# Fitting a minibinder to a DUF4376 protein

The target is a protein containing DUF4376, a domain of unknown function, and the sequence used here may cover only one domain of it. The binding site spans a set of beta strands and their adjoining loops, and the binder is an 81-residue helical miniprotein.

Target sequence: MEKIYGTKKRQDCLVRTGRSKWILFYGFGKDDENSENGWEYRHTFDHKPTLSEVKELVVSAINTATEEKIINGFVWNGKAVYLSPENQLNFSAIERSEKIPYPLILKINEQEDGTPIYHTFENADDFIAFSQAACAYVIKTVQEGWKEKDEVDWTVFNLKSNNDEKVD

Starting binder sequence: SLPNVDDLTEGQLESILEEPDFFDNPQEFLDEIDDDDGDDEEDEEDWRQFFRMLLLMRELFPGSKYASQTEQMIRKFRRKR

A model of the two together, with the target as the first chain:
């Protein structure tokens, strides 16, 4: 699915735009809070999609967005923290270690040009607070992704499952 | 609920209007209304929704480079059954 810009609100739908053309719209976001226009996902089908095809695309979009929020969305003490799987493992290892010499200076992210972003942890209690905040953020973000998938109103796409109709 | 083109955002309508083949074959799309699929109710509703979409596009984007094509297609749809 591709991002398109210009919408001001969320409006999930599936619209027929030609003889064999159908467009799926899903989601809504803004790149910053001051943007007049937001973005949404769009996919163009050359056939009438099945509900399964729509579900696959929507679930994949939610999962990709959840991963992006985990990796790039955690802010701690005004600094953006890069929560790659590797960094999550490293922070867990540091939290468990009894031999860390403080103050501890860690690279927690980079700027777009590759310039490192550092933070100084004065003692173990400071690092534990950071690590626990990062873990709580990851858990919350994953749970929000599960909730979004569970709360999708599949009826807005006006499609039927053929398998459900055969059971009678 | 059924998809309703009145609920589409301006951005969605503009995105649809900019599809490369949206105006390529208006008569072919009109011919889909006449296809007999045993029950024409779904195709007739799709046709009604498409016509309403054209009316919305005319109202929202009167200065676009597609305005003449939009008006021409509206006139073709009005002359259909």
């Amino acid at each position: 699915m591709e991002k398109i810009y210009g919408t001001k609100k969320r409006q999930d739908c599936l619209v027929r735009t030609g003889r064999s053309k159908w467009i799926l719209f899903y989601g809504f976001g803004k790149d910053d809070e001051n943007s007049e226009n937001g973005w949404e996902y769009r996919h163009t089908f050359d056939h009438k999609p099945t509900l399964s095809e729509v579900k696959e695309l929507v679930v994949s979009a939610i999962n990709t967005a959840t991963e992006e929020k985990i990796i790039n969305g955690f802010v701690w003490n005004g600094k953006a923290v890069y929560l790659s799987p590797e960094n999550q493992l490293n922070f867990s290892a540091i939290e468990r270690s009894e031999k860390i010499p403080y103050p501890l200076i860690l690279k927690i992210n980079e700027q777009e040009d590759g310039t490192p972003i550092y933070h100084t942890f004065e003692n173990a209690d400071d690092f534990i607070a950071f690590s626990q905040a990062a873990c709580a953020y990851v858990i919350k973000t994953v749970q929000e992704g599960w909730k979004e998938k569970d709360e999708v109103d599949w009826t807005v796409f006006n499609l039927k499952s053929n398998n459900d109709e055969k059971v009678d | 609920s059924l998809p309703n083109v009145d609920d589409l955002t301006e951005g969605q309508l503009e995105s649809i209007l900019e599809e490369p083949d949206f105006f390529d074959n208006p008569q072919e799309f009109l011919d889909e209304i006449d296809d007999d699929d045993g029950d024409d109710e779904e195709d007739e509703e799709d046709w009604r929704q498409f016509f309403r979409m054209l009316l919305l596009m005319r109202e929202l984007f009167p200065g676009s480079k597609y305005a003449s094509q939009t008006e021409q297609m509206i006139r073709k749809f009005r002359r259909k059954r």

All structures and outcomes here come from computational prediction, and none has been checked by experiment. Each design is compared with the parent, the best design up to that point. Residues belong to the binder unless marked as the target's.

## Contacts across the helices

The first design, p.Glu28Ser, shortens a helix 2 glutamate that rests against target Arg19. It ranks far lower than the parent, and the model cannot place it confidently. Serine may be too short to support that arginine, and it is also a poorer helix former.

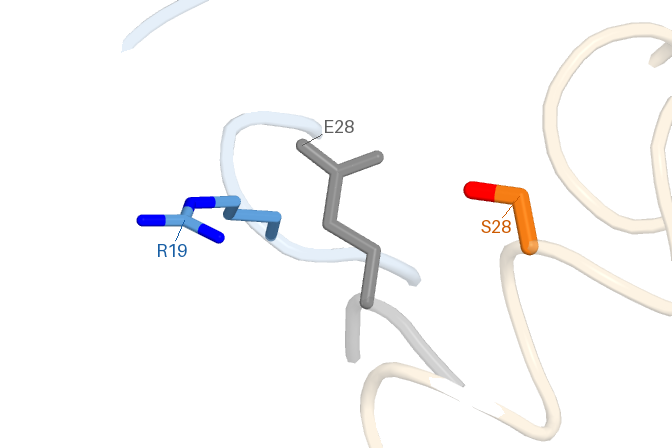
The p.Glu28Ser variant is laid onto the parent's pose near target Arg19, with the old side chain gray, the new one orange and the target blue. The close-ups each come from a single predicted structure, whose polar contacts are dashed; some don't hold up in repeat predictions, and the text doesn't count them.

In p.Leu2Pro/p.Asp7Ser/p.Gln12Met, two replacements fall in the N-terminal loop, where Leu2 grazes target Asn158 and Asp7 grazes target Lys9 and Gln11. Gln12, in helix 1, packs against target Gln11, Phe25 and Glu40, and hydrogen bonds to the Gln11 backbone and to Glu40. The combination ranks far lower, with no reliable placement. Methionine lacks the amide that makes those bonds, a plausible cost, although the loop replacements may also matter.

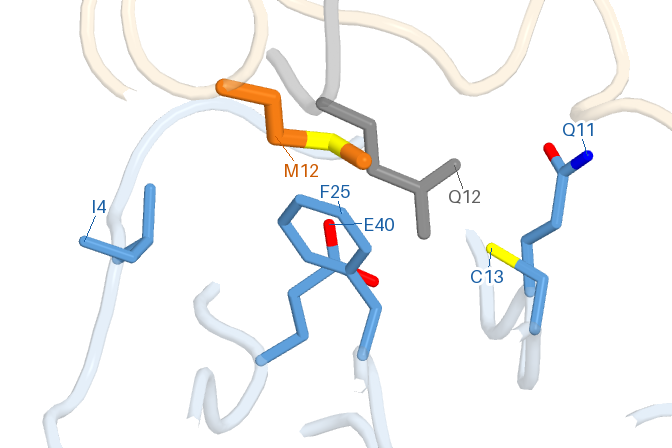
Replacement p.Gln12Met is shown with target Gln11, Phe25 and Glu40.

The design p.Gln12Tyr/p.Phe22Ile/p.Asp46Ser alters the same glutamine, a helix 2 phenylalanine just touching target Thr17, and a helix 3 aspartate that forms a salt bridge with target Arg16. It too ranks far lower, and its binding mode is uncertain. Tyrosine may fit poorly in the glutamine's space, but the three effects cannot be separated.

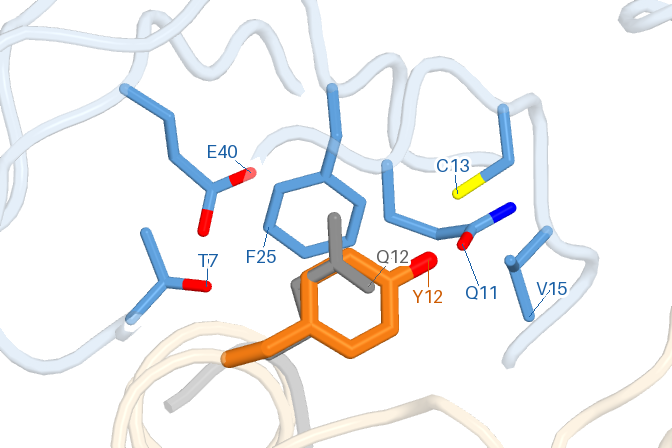
Replacement p.Gln12Tyr is overlaid on the parent's pose among target Gln11, Phe25 and Glu40.

Next, p.Asp7Leu/p.Asp21Asn/p.Met53Phe changes the lightly engaged Asp7, a loop aspartate paired with target Lys21, and a helix 3 methionine brushing target Val15 and Arg16. The result is a far lower rank and no dependable pose. Neutral asparagine cannot keep the salt bridge, and a rigid ring may crowd the methionine's site, but neither is tested alone.

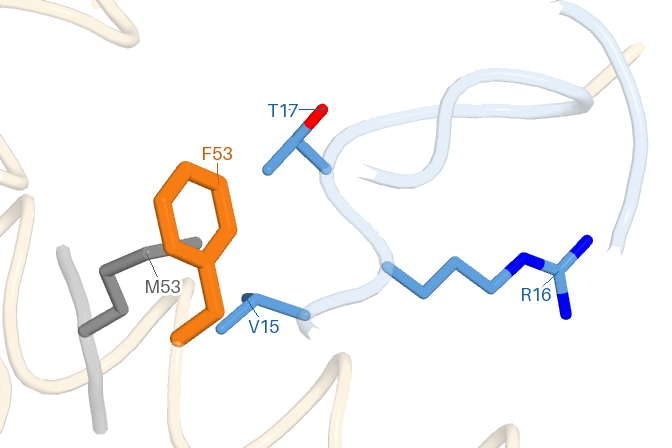
Replacement p.Met53Phe appears beside target Val15, Arg16 and Thr17.

With p.Asp7Trp, a large ring takes the place of the aspartate skimming target Lys9 and Gln11. This design ranks lower. Trp7 packs against target Val15 and makes a backbone hydrogen bond to target Gln11, while Asp43 and Asp46 lose their salt bridges to target Arg16. The added bulk may shift the binder, though the contacts leave the cause unclear.

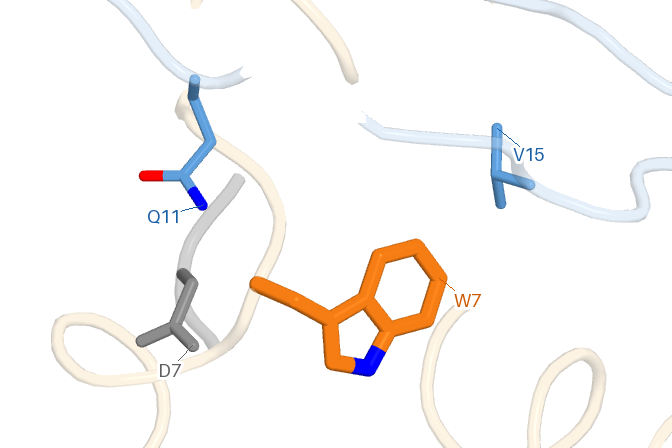
Replacement p.Asp7Trp is drawn with target Gln11 and Val15.

Glu19, in the loop after helix 1, lies against target Ile23 and forms a salt bridge with target Arg42, while Phe29 and Phe50 both rest on target Thr17. Changing them together, p.Glu19Arg/p.Phe29Tyr/p.Phe50Tyr ranks far lower and yields no trustworthy complex. A positive charge facing Arg42 could be repelled, and the tyrosine hydroxyls could be awkward to bury.

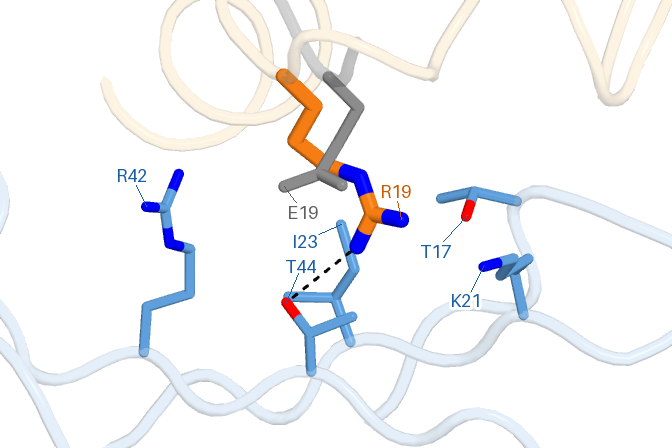
Replacement p.Glu19Arg is shown near target Lys21, Ile23, Arg42 and Thr44.

## Helix 1 and its flanking loops

The replacement p.Gly11Ala adds a methyl group where helix 1 only just reaches target Gly6 and Thr7. It ranks higher and becomes the parent. Ala11 now packs against both residues, and Thr9 trades a hydrogen bond to target Thr7 for contact with target Gln11. The methyl probably fills a small gap over the strand, and alanine also stabilizes helices better than glycine.

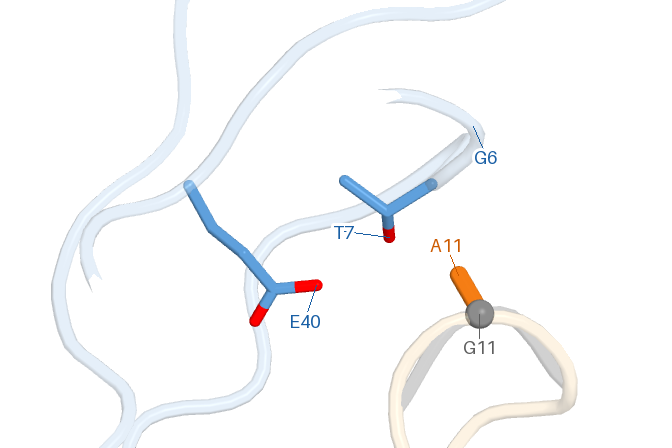
Replacement p.Gly11Ala faces target Gly6 and Thr7.

In this parent, Glu19 pairs with target Arg42 and hydrogen bonds to target Thr44. The design p.Glu19Asp keeps the charge on a side chain one carbon shorter, and it ranks far lower. Asp19 pairs with target Lys21 instead, and Asp46 moves off target Arg16. Reach seems to matter here as well as charge.

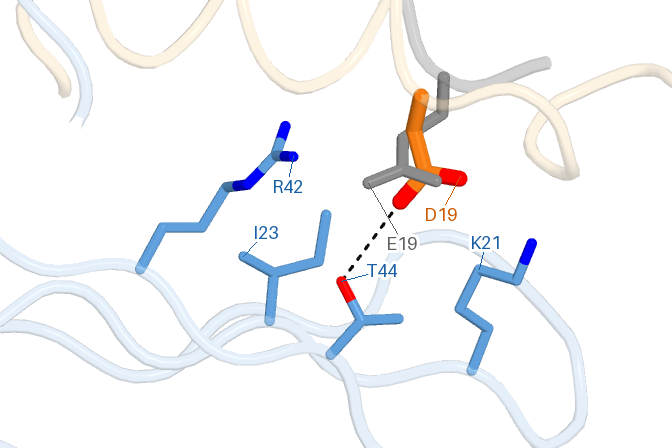
Replacement p.Glu19Asp is shown among target Lys21, Arg42 and Thr44.

Three packing residues change in p.Leu8Val/p.Ala11Val/p.Phe22Asn: Leu8 on target Val15, Ala11 on target Gly6 and Thr7, and Phe22, now settled against target Thr17. Ranking far lower, the design has no convincing pose. Lost hydrophobic surface at 8 and 22, or a branched side chain in helix 1, could each contribute.

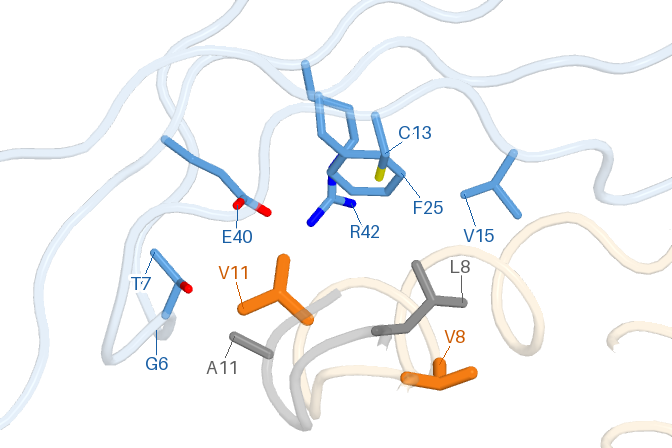
Replacements p.Ala11Val and p.Leu8Val are drawn with target Gly6, Thr7 and Val15.

## The margins of helices 2 and 3

Phe51, in helix 3, has no consistent contact with the target. Its replacement, p.Phe51Ser, ranks lower. Serine makes no steady contact either, so the interface offers no explanation. The ring may help hold the binder's own fold together.

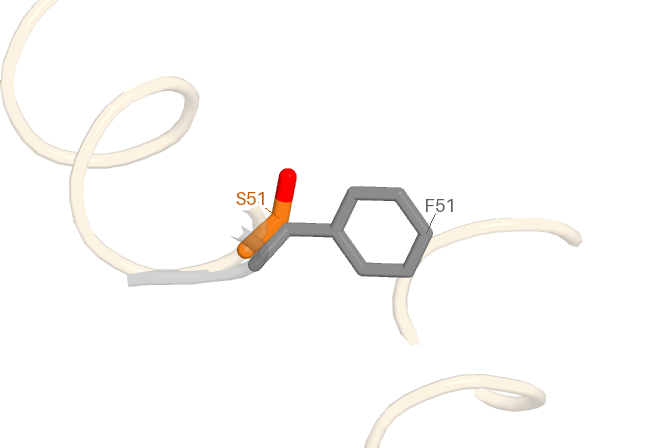
Replacement p.Phe51Ser is shown, with no target residue near enough to draw.

The design p.Asn25Asp puts a negative charge on a helix 2 residue that leans against target Lys21. Its rank is essentially unchanged, and the parent stays. Asp25 only brushes target Gly18, Arg19 and Lys21, which suggests that a nearby opposite charge adds little without a well-formed pair.

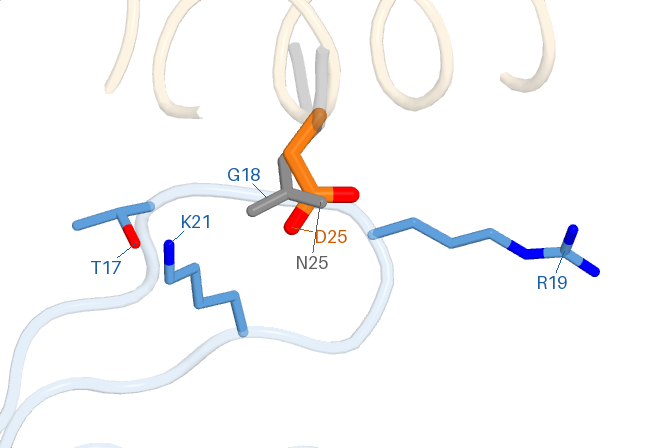
Replacement p.Asn25Asp sits near target Gly18, Arg19 and Lys21.

## Around target Arg42 and Val15

Ser15, in helix 1, hydrogen bonds to target Arg42 through both its backbone and its side chain. Enlarging it with p.Ser15Trp gives a design that ranks far lower. Trp15 packs against target Ile4 and Arg42 and bonds to the backbone of target Tyr5, but the bonds to Arg42 disappear and Asp46 leaves target Arg16. The ring probably disturbs a close approach that a small residue allows.

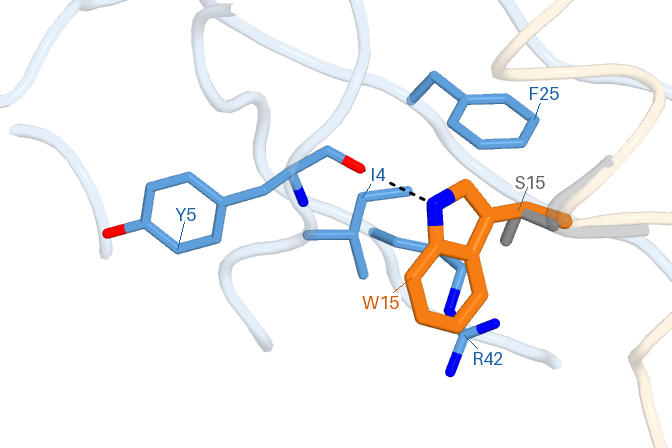
Replacement p.Ser15Trp is shown with target Ile4, Tyr5, Phe25 and Arg42.

The design p.Ala11Val/p.Glu19Arg/p.Asp46Arg enlarges the alanine over target Gly6 and Thr7 and reverses the charges paired with target Arg42 and Arg16. It ranks far lower. Val11 now meets target Ile4 and Gly6, Arg19 lies close to the like-charged target Lys21, and Arg46 hardly reaches target Arg16. Glu32 also loses its salt bridge to target Arg19. Repulsion from this basic surface is a reasonable inference, though no single replacement can be blamed.

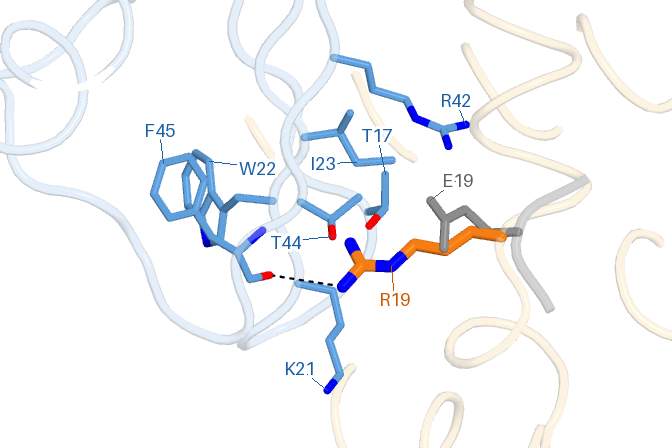
Replacement p.Glu19Arg is drawn beside target Lys21, Ile23, Arg42 and Thr44.

With p.Glu19Tyr, an uncharged ring replaces the glutamate that links target Arg42 and Thr44. The rank is far lower. Tyr19 lies against Arg42 without the salt bridge or the hydrogen bond to Thr44, and Ser15 loses its backbone bond to Arg42. Together with the aspartate and arginine variants, this suggests that the position needs both a negative charge and glutamate's length.

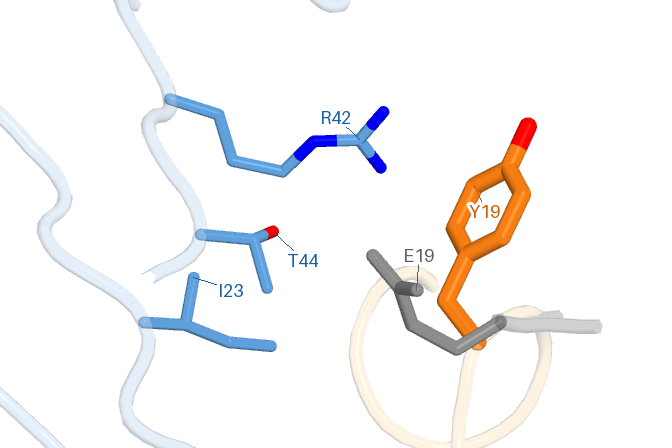
Replacement p.Glu19Tyr is shown with target Ile23, Arg42 and Thr44.

Leu8 packs against target Val15, and p.Leu8Asp substitutes a charged side chain of similar branching. This design ranks far lower and cannot be positioned with confidence. A carboxylate is costly to strip of water, and a valine offers it no polar partner, so the site probably calls for a hydrophobic residue.

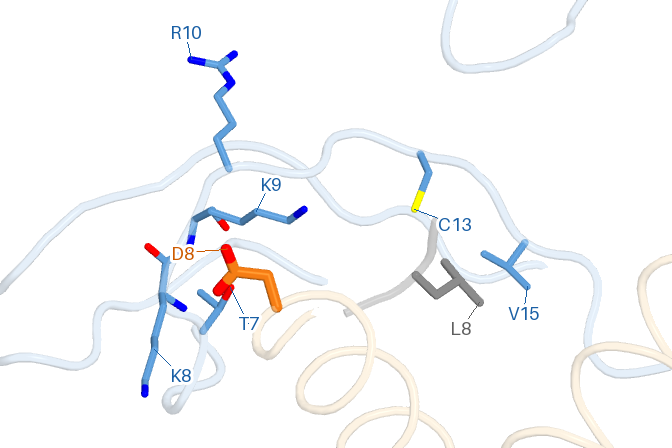
The p.Leu8Asp variant is superimposed on the parent's pose near target Lys9, Cys13 and Val15.

## Helix 3 and the N-terminus

The replacement p.Asp46Leu exchanges the aspartate that packs and pairs with target Arg16 for a hydrophobic residue. The design ranks higher and takes over as parent, keeping Ala11. Leu46 still packs against Arg16, although neither it nor Asp43 now forms a salt bridge there. Elsewhere, Asp7 gains a backbone hydrogen bond to target Gln11, and Asn25 gains one to the backbone of target Thr17. Arginine has a long nonpolar stem, and covering it may be worth more than an exposed ion pair. Leucine also suits a helix better than aspartate.

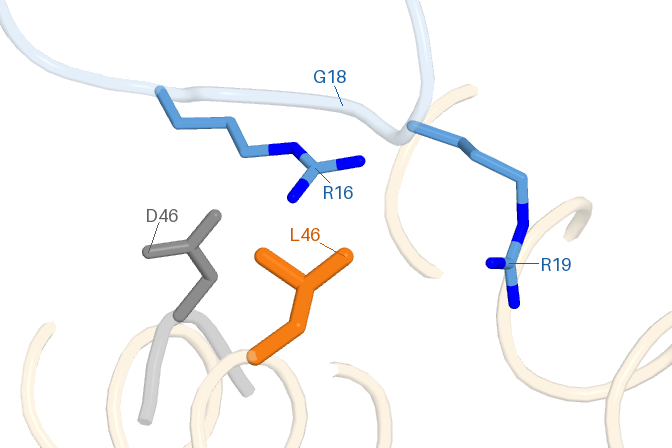
Replacement p.Asp46Leu is shown with target Arg16, Gly18 and Arg19.

In p.Pro3Val/p.Glu10Lys/p.Gln49His, the proline only grazes target Asn158, and neither Glu10 in helix 1 nor Gln49 in helix 3 touches the target steadily. This combination ranks higher, so all three replacements are carried forward. Val3 packs against target Val15, His49 hydrogen bonds to the backbone of target Arg16, and Lys10 still has no steady partner. Leu2 also settles on target Arg16, and Ile16 on target Val15. Fuller coverage of this strand may explain the gain, but the credit cannot be divided.

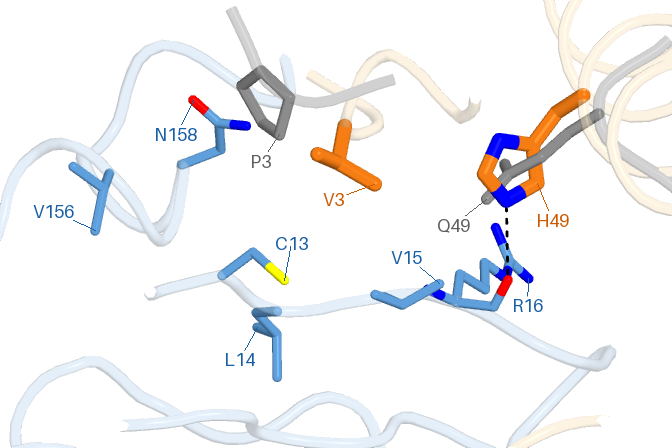
Replacements p.Pro3Val and p.Gln49His are drawn with target Val15, Arg16 and Asn158.

The design p.Ser1Gln lengthens the terminal residue, which makes glancing contact with target Asn158. It ranks about level with the parent and is not kept. Gln1 merely skims target Lys48 and Asn158, as might be expected of a loosely held chain end.

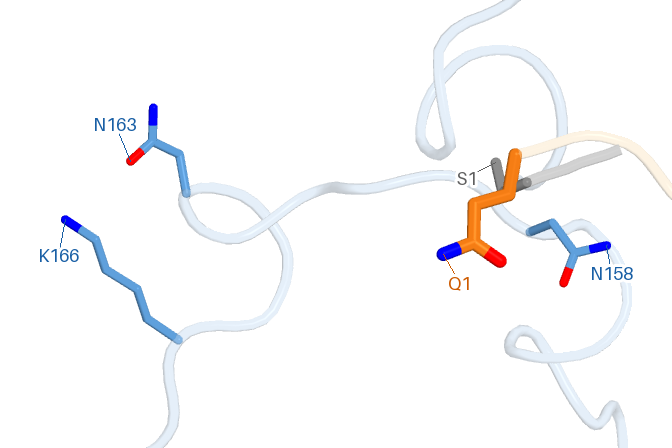
Replacement p.Ser1Gln appears near target Asn158, Asn163 and Lys166.

## The whole interface

The best design carries p.Pro3Val/p.Glu10Lys/p.Gly11Ala/p.Asp46Leu/p.Gln49His. It ranks far higher than the starting binder, and its interface is predicted with confidence.

Final binder sequence: SLVNVDDLTKAQLESILEEPDFFDNPQEFLDEIDDDDGDDEEDEELWRHFFRMLLLMRELFPGSKYASQTEQMIRKFRRKR

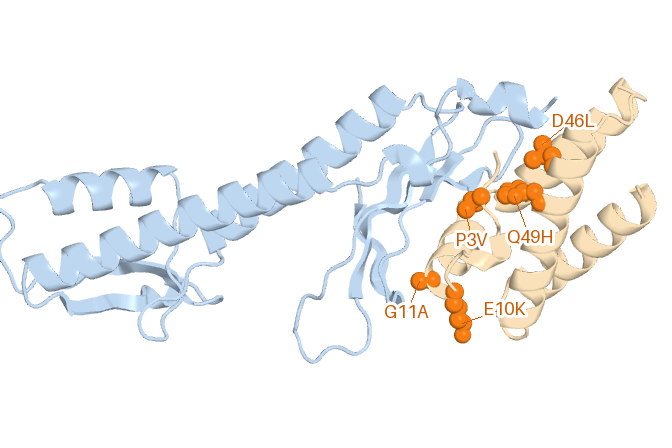
The final complex shows the target in pale blue and the binder in pale orange, with side chains that differ from the start as orange spheres.

The predictions favor hydrophobic cover for target Val15, Arg16 and Thr17. Val3, Leu8 and Ile16 gather on Val15, Leu2 and Leu46 lie against Arg16, and Ile16 and Phe50 meet Thr17. His49 adds a hydrogen bond to the target backbone, though its contribution is never isolated.

Along helix 1, they favor small residues at close approaches: alanine at 11 over target Gly6 and Thr7, and serine at 15 beside target Arg42. Gln12 supplies hydrogen bonds to target Gln11 and Glu40, but its importance is inferred only from combined replacements. Position 19 is best served by glutamate, which reaches both target Arg42 and Thr44, while Glu32 pairs with target Arg19.

The predictions argue against tryptophan at 7 or 15, a negative charge at 8, and a shorter, aromatic or positive residue at 19. They also disfavor trimming Glu28 or Phe51 to serine, even though neither is a steady contact in the final complex.